# Editing a minibinder against Bacteroidales dihydrofolate reductase

The target is dihydrofolate reductase from Bacteroidales.

Target sequence: MKISIIVAMAENGAIGFRNQLLYHIPEDLKRFKALTIGHTVVMGRNTYLSLPNGALPQRRNIVLSRTIKNITGCDVYVSLEEALHSCSEGEEVFIIGGEKVYRQAIPMVQRIYLTLIKRAPLQADAFFPKISIQQWDMSIKEERDGYSFIQYDRK

Starting binder sequence: DEEEEEEISEEALKILARLFRIARKRVPNFSERDADRLFSLIARAIRKGATEEELFKLAEAFIKSLQ

Here is the predicted structure of the unmutated complex.
């Protein structure tokens, strides 16, 4: 089983919901879809509630919550560990947010798909953990006007 | 010691999703912390038997406080 993170963040590490104005990038939404179709996505409750149309189609959707028991189109687990235990050895699992889930997942992740937005919000209360060059190699960087797509692979 | 959070029905979840959509359209920097606060506010109101109209009024007041 391969565990990957997909995240969009500002240069100061600030993260938000993908469909917010700062984080809404049509090319990034297309890239997100292309990477995750046919795979499993794992998200926290707030990320699920931020999705415009509920569960993402053509993907297994896992939502982490202790308060929501059943969600149409999703599998619900109380913890990341239980969710990952339900996944097959040969599959790729994508962690798609939020901040708490990213922090829990980072020690076990092999790849980070990063969209780096070359603006920072005036205020932010959620941040992605530092990506250390001692632990991560930048294997791909694609520059755009105002953002970059970056791939980090764990050393 | 901590009382388990009250379970949220699928019907209530649909209302929450609609309220979250409204919030993120109107608050440009709607954060994880804001999302936790809105969820708690609405979930508490649901437990007290609030109508959908009352939930929308609560969400509206909360959103205005963020603007």
């Amino acid at each position: 089983m391969k565990i990957s993170i997909i995240v969009a963040m500002a240069e100061n590490g600030a993260i938000g919901f993908r469909n917010q104005l700062l984080y809404h990038i049509p090319e990034d939404l297309k890239r997100f879809k292309a990477l995750t179709i046919g795979h499993t996505v794992v998200m926290g409750r707030n990320t699920y509630l931020s999705l415009p149309n509920g569960a993402l189609p053509q993907r297994r959707n896992i939502v982490l919550s202790r308060t929501i028991k059943n969600i149409t189109g999703c599998d619900v687990y109380v913890s990341l560990e239980e969710a990952l235990h339900s996944c097959s050895e040969g599959e790729e699992v994508f962690i798609i947010g939020g901040e708490k889930v990213y922090r829990q997942a980072i020690p076990m992740v092999q790849r980070i798909y990063l969209t780096l937005i070359k603006r920072a919000p005036l205020q932010a209360d959620a941040f992605f953990p530092k990506i250390s060059i001692q632990q991560w190699d930048m294997s791909i960087k694609e520059e755009r006007d105002g953002y970059s797509f970056i791939q980090y692979d764990r050393k | 010691d901590e009382e388990e959070e009250e379970e949220i029905s699928e019907e209530a979840l649909k209302i929450l999703a609609r309220l979250f959509r409204i919030a993120r359209k109107r608050v440009p920097n709607f954060s994880e912390r804001d999302a936790d606060r809105l969820f708690s506010l609405i979930a508490r109101a649901i437990r007290k038997g609030a109508t959908e109209e009352e939930l929308f009024k609560l969400a509206e007041a909360f959103i205005k406080s963020l603007q």

All structures and binding effects here are computed predictions, not measurements.

## Trial 1: E5->R, E32->N, F39->L

In the starting binder, the first incumbent, E5 rests on target T67, E32 hydrogen-bonds to target N46 and the E99 backbone, and F39 lies against target R45 and L49. Predicted affinity is much lower, and the variant has no reliable placement. Shortening E32 and F39 may remove two anchors at once.

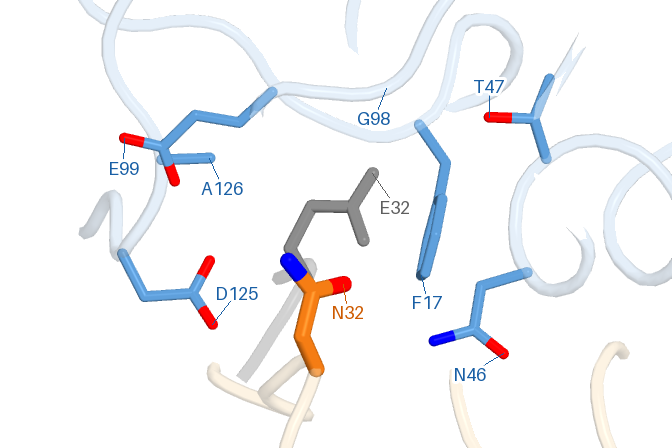
E32->N near target N46, E99 and D125, with the old side chain gray, the new one orange and target residues blue. Throughout, dashed lines are the polar contacts of just the one model drawn; the text goes by what most predictions agree on, which may be fewer bonds.

## Trial 2: E6->L, F20->M

Binder E6 grazes target T67, while F20, in the first helix, covers target N46 and L49. Computed binding goes down. L6 gains a backbone hydrogen bond with T67, but M20 reaches only L49, suggesting that a flexible chain fills this spot less well than a ring.

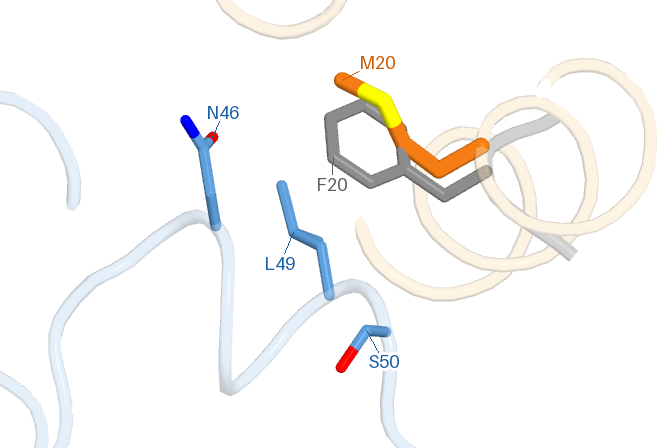
F20->M beside target N46, L49 and S50.

## Trial 3: I8->N, F20->D, R24->S, D36->T

All four binder residues meet the target: I8 at T67 and I68, F20 at N46 and L49, R24 at N19 and S50, and D36 at R45 and N46. The variant is a far poorer predicted binder, with no dependable pose. Placing a charge against the hydrophobic L49 is one plausible cost among several.

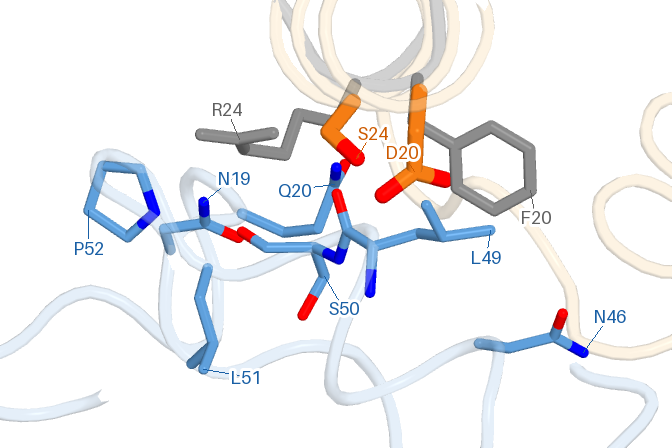
R24->S and F20->D, overlaid on the earlier pose, near target N19, L49 and S50.

## Trial 4: F30->Y, D36->Q

Binder F30 brushes target F17 and Q20. D36, in the second helix, forms a salt bridge with target R45 and a hydrogen bond with N46. The predicted effect is strongly negative. Y30 stays peripheral, and Q36 hydrogen-bonds to both of the aspartate's partners. Lost charge or added length may matter, though the contacts hardly explain so large a drop.

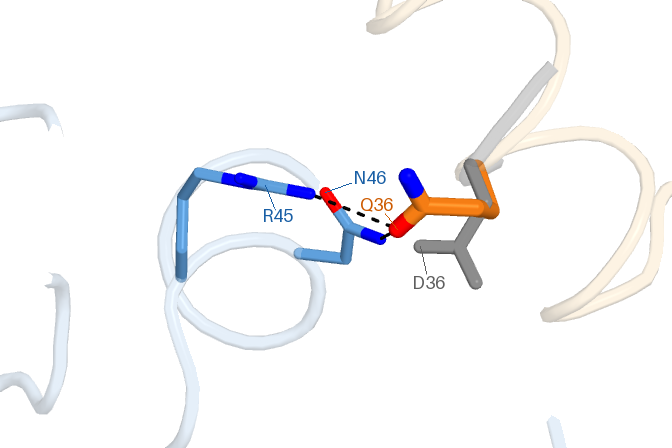
D36->Q with target R45 and N46.

## Trial 5: E6->P, A35->S

Binder E6 skims target T67, and A35 sits against target F17 and N46. The pair is predicted to be harmless but no help, so the incumbent stays. P6 still skims T67 and S35 keeps the N46 contact, perhaps because serine is nearly as small as alanine.

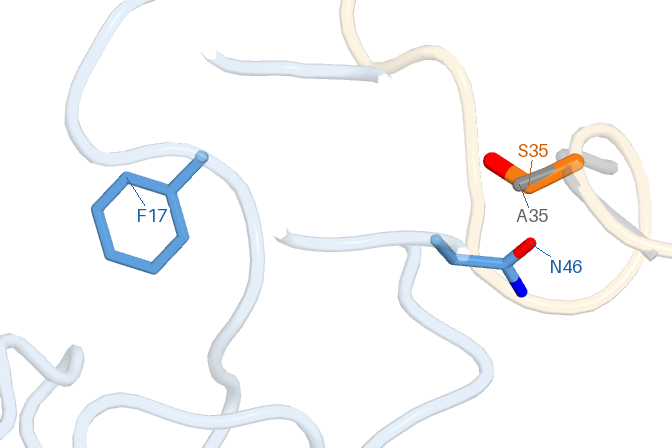
A35->S beside target F17 and N46.

## Trial 6: E4->D, S9->D, K57->R

None of these binder residues has a lasting contact with the target. Computed binding is essentially unchanged, and the edits are not kept. The replacements also stay clear of the target, which probably explains their indifference.

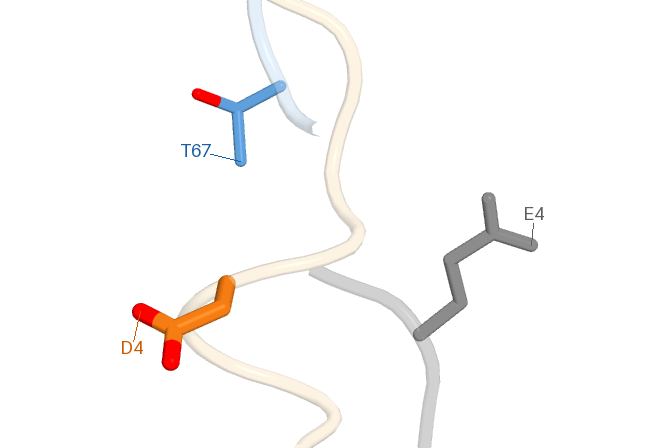
E4->D near target T67, with the old binder overlaid on the new pose.

## Trial 7: F20->H, N29->F

Binder F20 covers target N46 and L49, while loop residue N29 only just reaches target Q20 and Q123. Predicted affinity is higher, and this variant becomes the incumbent. H20 keeps both contacts and adds target F17 and S50, and F29 settles against Q123. Histidine preserves a flat ring while offering polarity that may suit N46 and S50, but either edit could supply the gain.

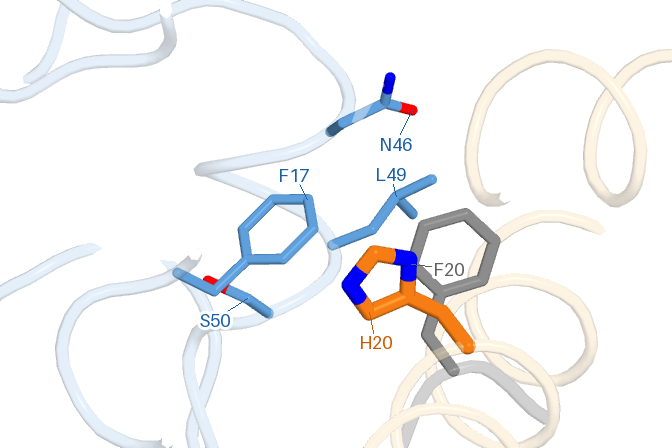
F20->H among target F17, N46, L49 and S50.

## Trial 8: E5->D, A17->Y, R24->Y

In this incumbent, binder E5 has no stable partner, A17 scarcely reaches target L49, and R24 contacts target F17, Q20 and S50. Computed binding goes up, and all three edits are carried forward.

Y17 lies against target Y48 and L49 and hydrogen-bonds to the target backbone at L51, P52, N53 and G54. Tyrosine seems well suited here, with a ring for the hydrophobic surface and a hydroxyl for the loop beyond. D5 forms a salt bridge with target R66, and Y24 retains most of the arginine's contacts, so the credit cannot be assigned to one edit.

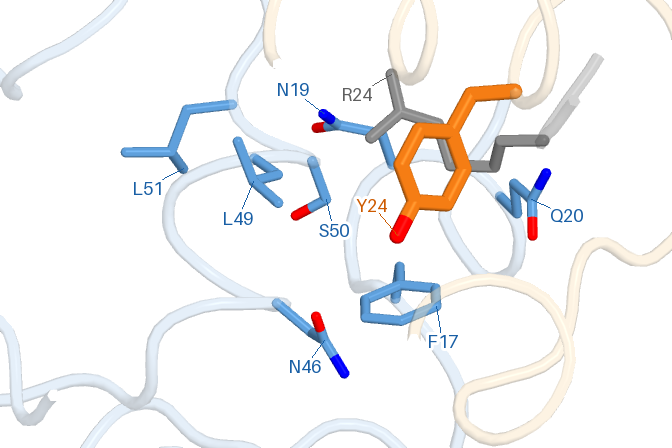
R24->Y near target F17, Q20 and S50.

## Trial 9: I8->V, D36->S

Binder I8 shares a backbone hydrogen bond with target T67 and leans on T67 and I68, while D36 engages target R45 and N46. The variant is a better predicted binder and takes over as incumbent. V8 keeps the backbone bond, and S36 keeps the hydrogen bond to N46. Target R45 now pairs with binder D5, and binder E32 gains a hydrogen bond to N46. Read alongside trial 4, this suggests that position 36 can give up its charge when the side chain is small and R45 has another partner.

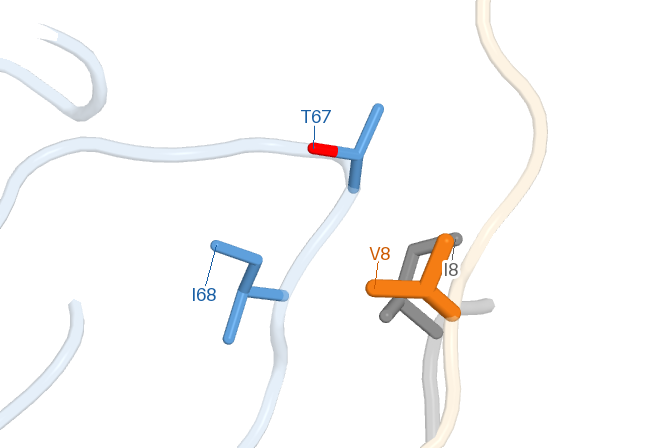
I8->V beside target T67 and I68.

## Trial 10: E2->R, R33->Y, D34->L

Binder E2 lightly touches target R45 and T67, R33 makes a backbone hydrogen bond to target D125, and D34 grazes D125. The predicted effect is negative. R2 and L34 find no partner, Y33 loses the bond, and binder D5 no longer pairs with R45. Adding positive charge near R45 and removing it near D125 may both be unfavorable.

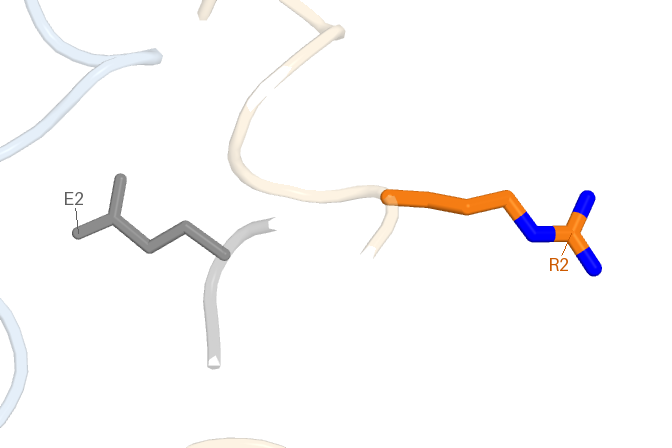
E2->R, with the old binder overlaid on the new pose and no target residue close enough to draw.

## Trial 11: R21->K, Y24->N, R37->E

Binder R21 hydrogen-bonds to the backbone of target S50 and lies along L51 and P52. Y24 rests on target S50, and R37 is clear of the target. Computed binding goes down sharply. K21 bonds to the P52 backbone and N24 to target Q20, but the old packing is gone. The new hydrogen bonds apparently do not replace that surface coverage.

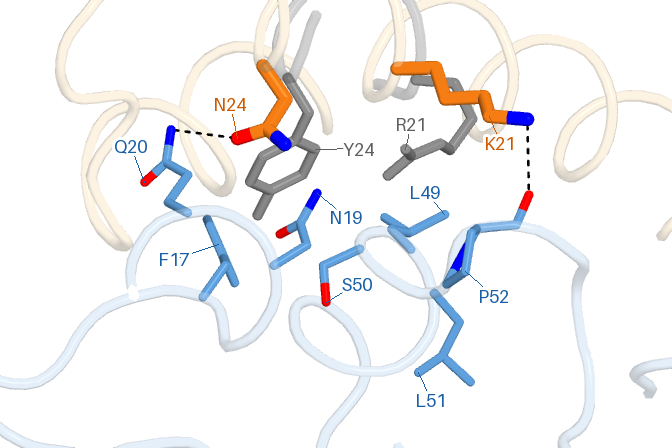
Y24->N and R21->K near target Q20, S50 and P52.

## Trial 12: E32->S, F39->D

Binder E32 hydrogen-bonds to target N46 and, through its backbone, to D125. F39 spans target R45, L49, T67 and I68. These edits are predicted to be very harmful, leaving the binder without a convincing pose. Serine probably lacks the reach, and aspartate is a poor match for leucine and isoleucine. As in trial 1, the two positions change together, so their costs cannot be separated.

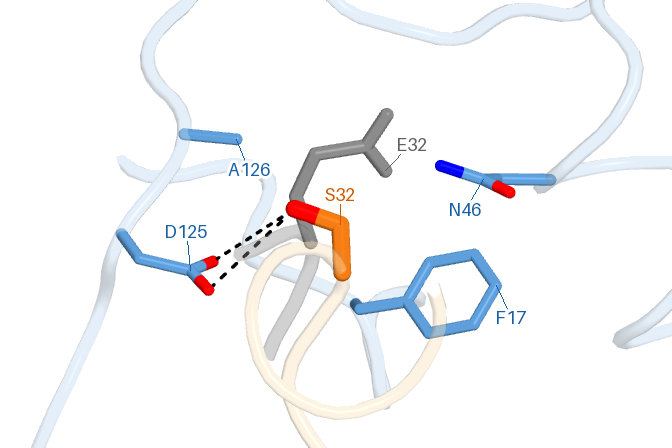
E32->S near target F17, N46 and D125.

## Trial 13: E3->V, Y24->F, R33->E, F39->Y

Binder E3 has no regular partner, Y24 touches target S50, R33 bonds through its backbone to target D125, and F39 covers the patch around target L49 and I68. Predicted affinity is far lower. F24 and Y39 remain well packed, and Y39 adds a hydrogen bond to target T67. However, E33 puts a negative charge beside D125, and binder D5 loses its salt bridge with target R45, so electrostatics may be responsible.

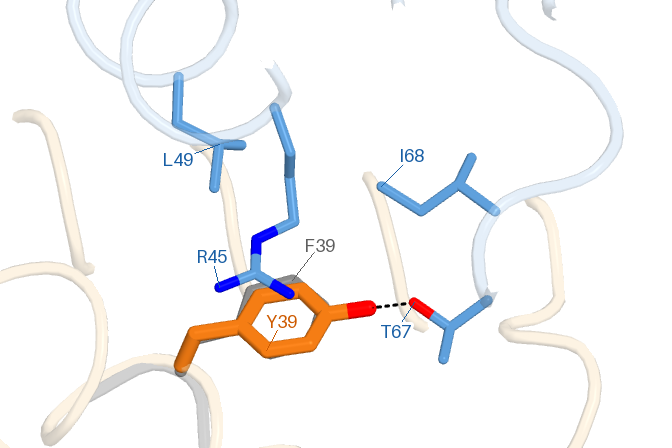
F39->Y against target R45, L49, T67 and I68.

## Trial 14: E10->M, V27->Y

Binder E10 touches target N70 and hydrogen-bonds to T72, whereas loop residue V27 makes no persistent contact. The result is a much poorer predicted binder whose placement is uncertain. Methionine is a weak substitute for a hydrogen-bonding carboxylate, and a bulky tyrosine might disturb the binder's loop.

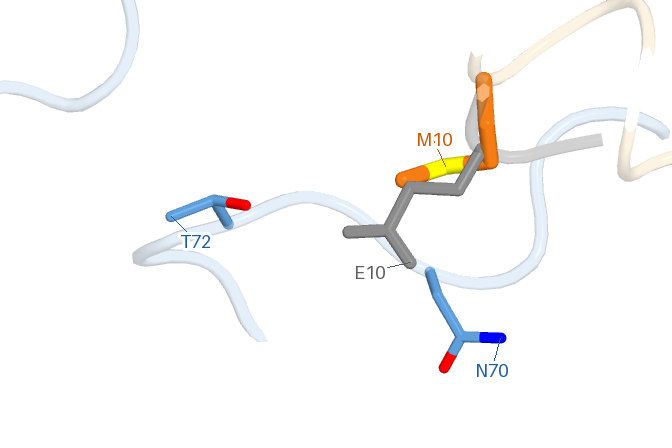
E10->M beside target N70 and T72.

## Trial 15: L16->D, Y24->F

Binder L16 is at the fringe of target L49, and Y24 lies on target S50. The predicted effect is severely negative, and no trustworthy pose emerges. A charge at a probably sheltered helix position is a likely cause, although Y24->F has now appeared in two large drops and cannot be cleared.

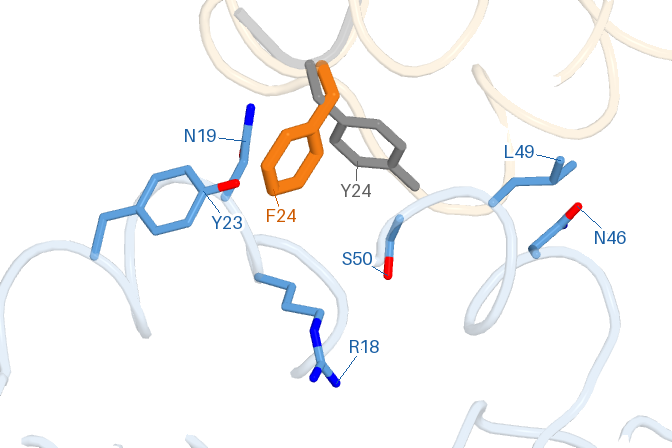
Y24->F, overlaid on the earlier pose, near target N19, L49 and S50.

## Trial 16: L16->R, Y17->H

Binder L16 borders target L49, and Y17 covers target Y48, L49 and G54 while bonding to the L51–G54 backbone. Computed binding goes down steeply, with no settled pose. Histidine is probably too short to reproduce those bonds, and arginine again brings charge to position 16.

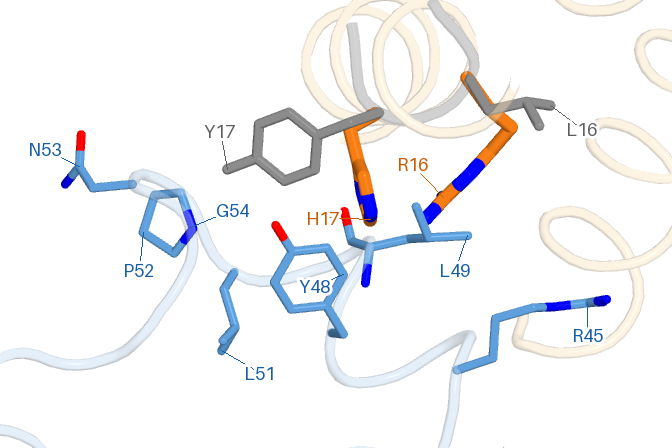
Y17->H and L16->R, overlaid on the earlier pose, near target Y48, L49 and the L51–G54 loop.

## Trial 17: V8->A, Y24->L

Binder V8 makes the backbone hydrogen bond with target T67, and Y24 contacts target S50. The pair is predicted to be highly harmful, and the binder cannot be placed with confidence. Alanine could make the same backbone bond, so the loss may lie in valine's preference for an extended chain, or in the missing ring at 24.

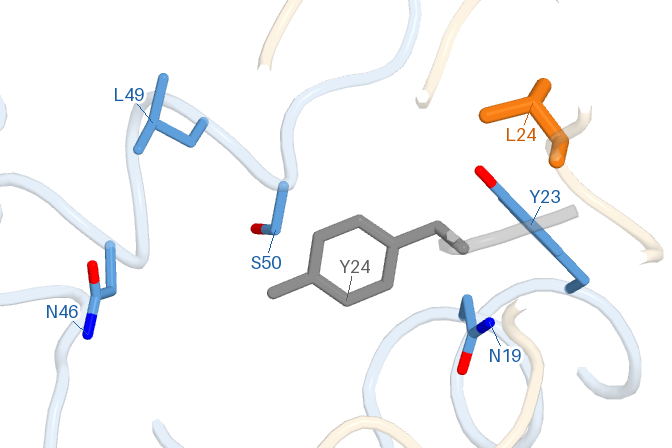
Y24->L, overlaid on the earlier pose, near target N19, L49 and S50.

## Trial 18: S9->D, L16->I, A35->S, L55->S

Binder S9 and L55 are out of contact with the target, L16 grazes target L49, and A35 sits on target N46. Predicted affinity is higher, making this the new incumbent. I16 now presses against L49, S35 makes only light contact, and D9 and S55 make none. S9->D and A35->S appeared earlier in neutral trials, which points tentatively to the hydrophobic fit of I16, though no variant isolates it.

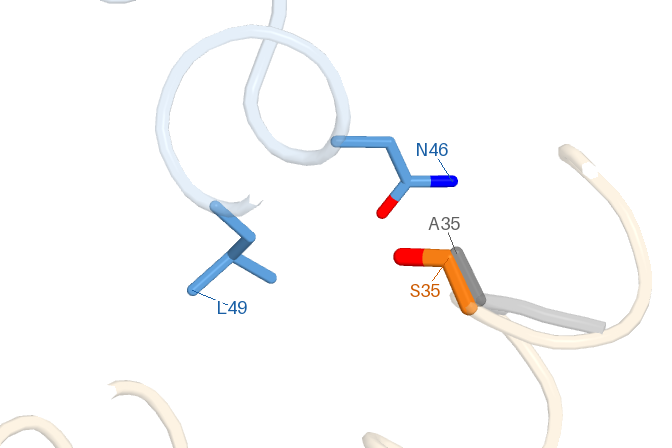
A35->S beside target N46 and L49.

## Trial 19: V8->S, S31->Y

Binder V8 bonds to the backbone of target T67 and touches I68, while S31 hydrogen-bonds to target D125. This variant is a far poorer predicted binder. The pose shifts, neither new residue holds a contact, and binder E2 loses its hold on target R45 and S65. The edits plausibly loosen opposite ends of the interface.

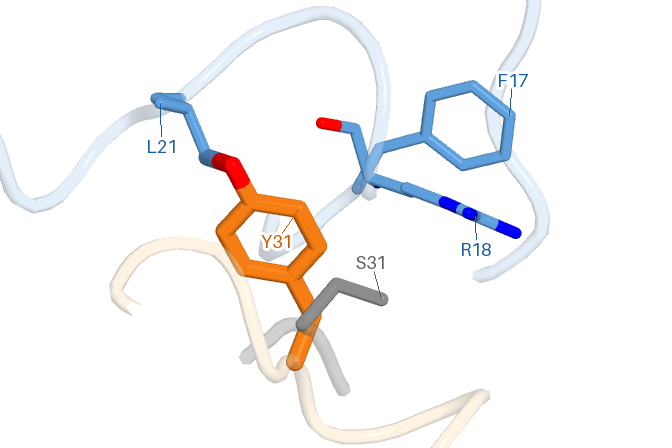
S31->Y near target F17, R18 and L21, with the old binder overlaid on the new pose.

## What this target wants from a binder

The best design is the incumbent from trial 18, which carries the edits of trials 7, 8, 9 and 18. Its predicted affinity is much higher than the starting binder's, and its interface is modelled with confidence.

Final binder sequence: DEEEDEEVDEEALKIIYRLHRIAYKRVPFFSERDSSRLFSLIARAIRKGATEEESFKLAEAFIKSLQ

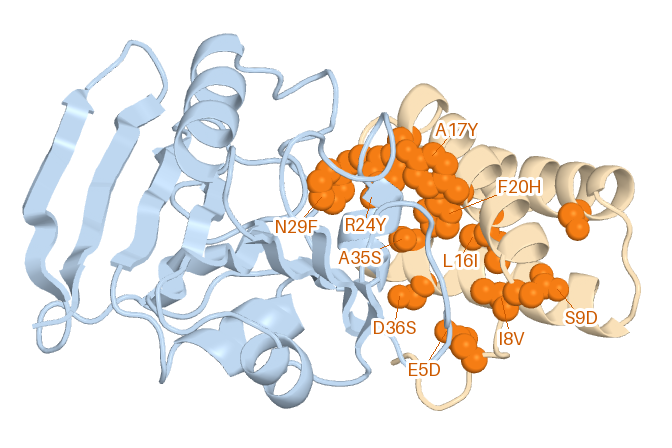
The final complex, with the target pale blue, the binder pale orange and side chains that differ from the start as orange spheres.

The predictions favor hydrophobic and aromatic cover around target Y48, L49, I68 and I71, supplied by binder V8, L13, I16, Y17, H20 and F39. Position 17 suits a tyrosine that also reaches the target's L51–G54 backbone, position 20 a ring, and position 16 an uncharged, branched side chain. Nearby, binder R21 meets target L49 and P52, Y24 covers target Q20 and S50, and F29 lies against target F17, Q20, P121, Q123 and A124.

Around this center, they favor matched polar groups. The binder's acidic N-terminal loop meets the target's basic residues, with D1 at K100, and E2 and D5 at R45. Binder V8 bonds to the backbone of target T67, and E10 to target T72. Binder E32 and a small S36 hydrogen-bond to target N46, while S31 and the backbones of E32 and R33 hold target D125.

The predictions disfavor charge at binder positions 16, 20 and 39, like charges facing target R45 or D125, and shrinking V8, Y17, Y24 or E32. Every trial combines edits, so these preferences are inferences from patterns across variants.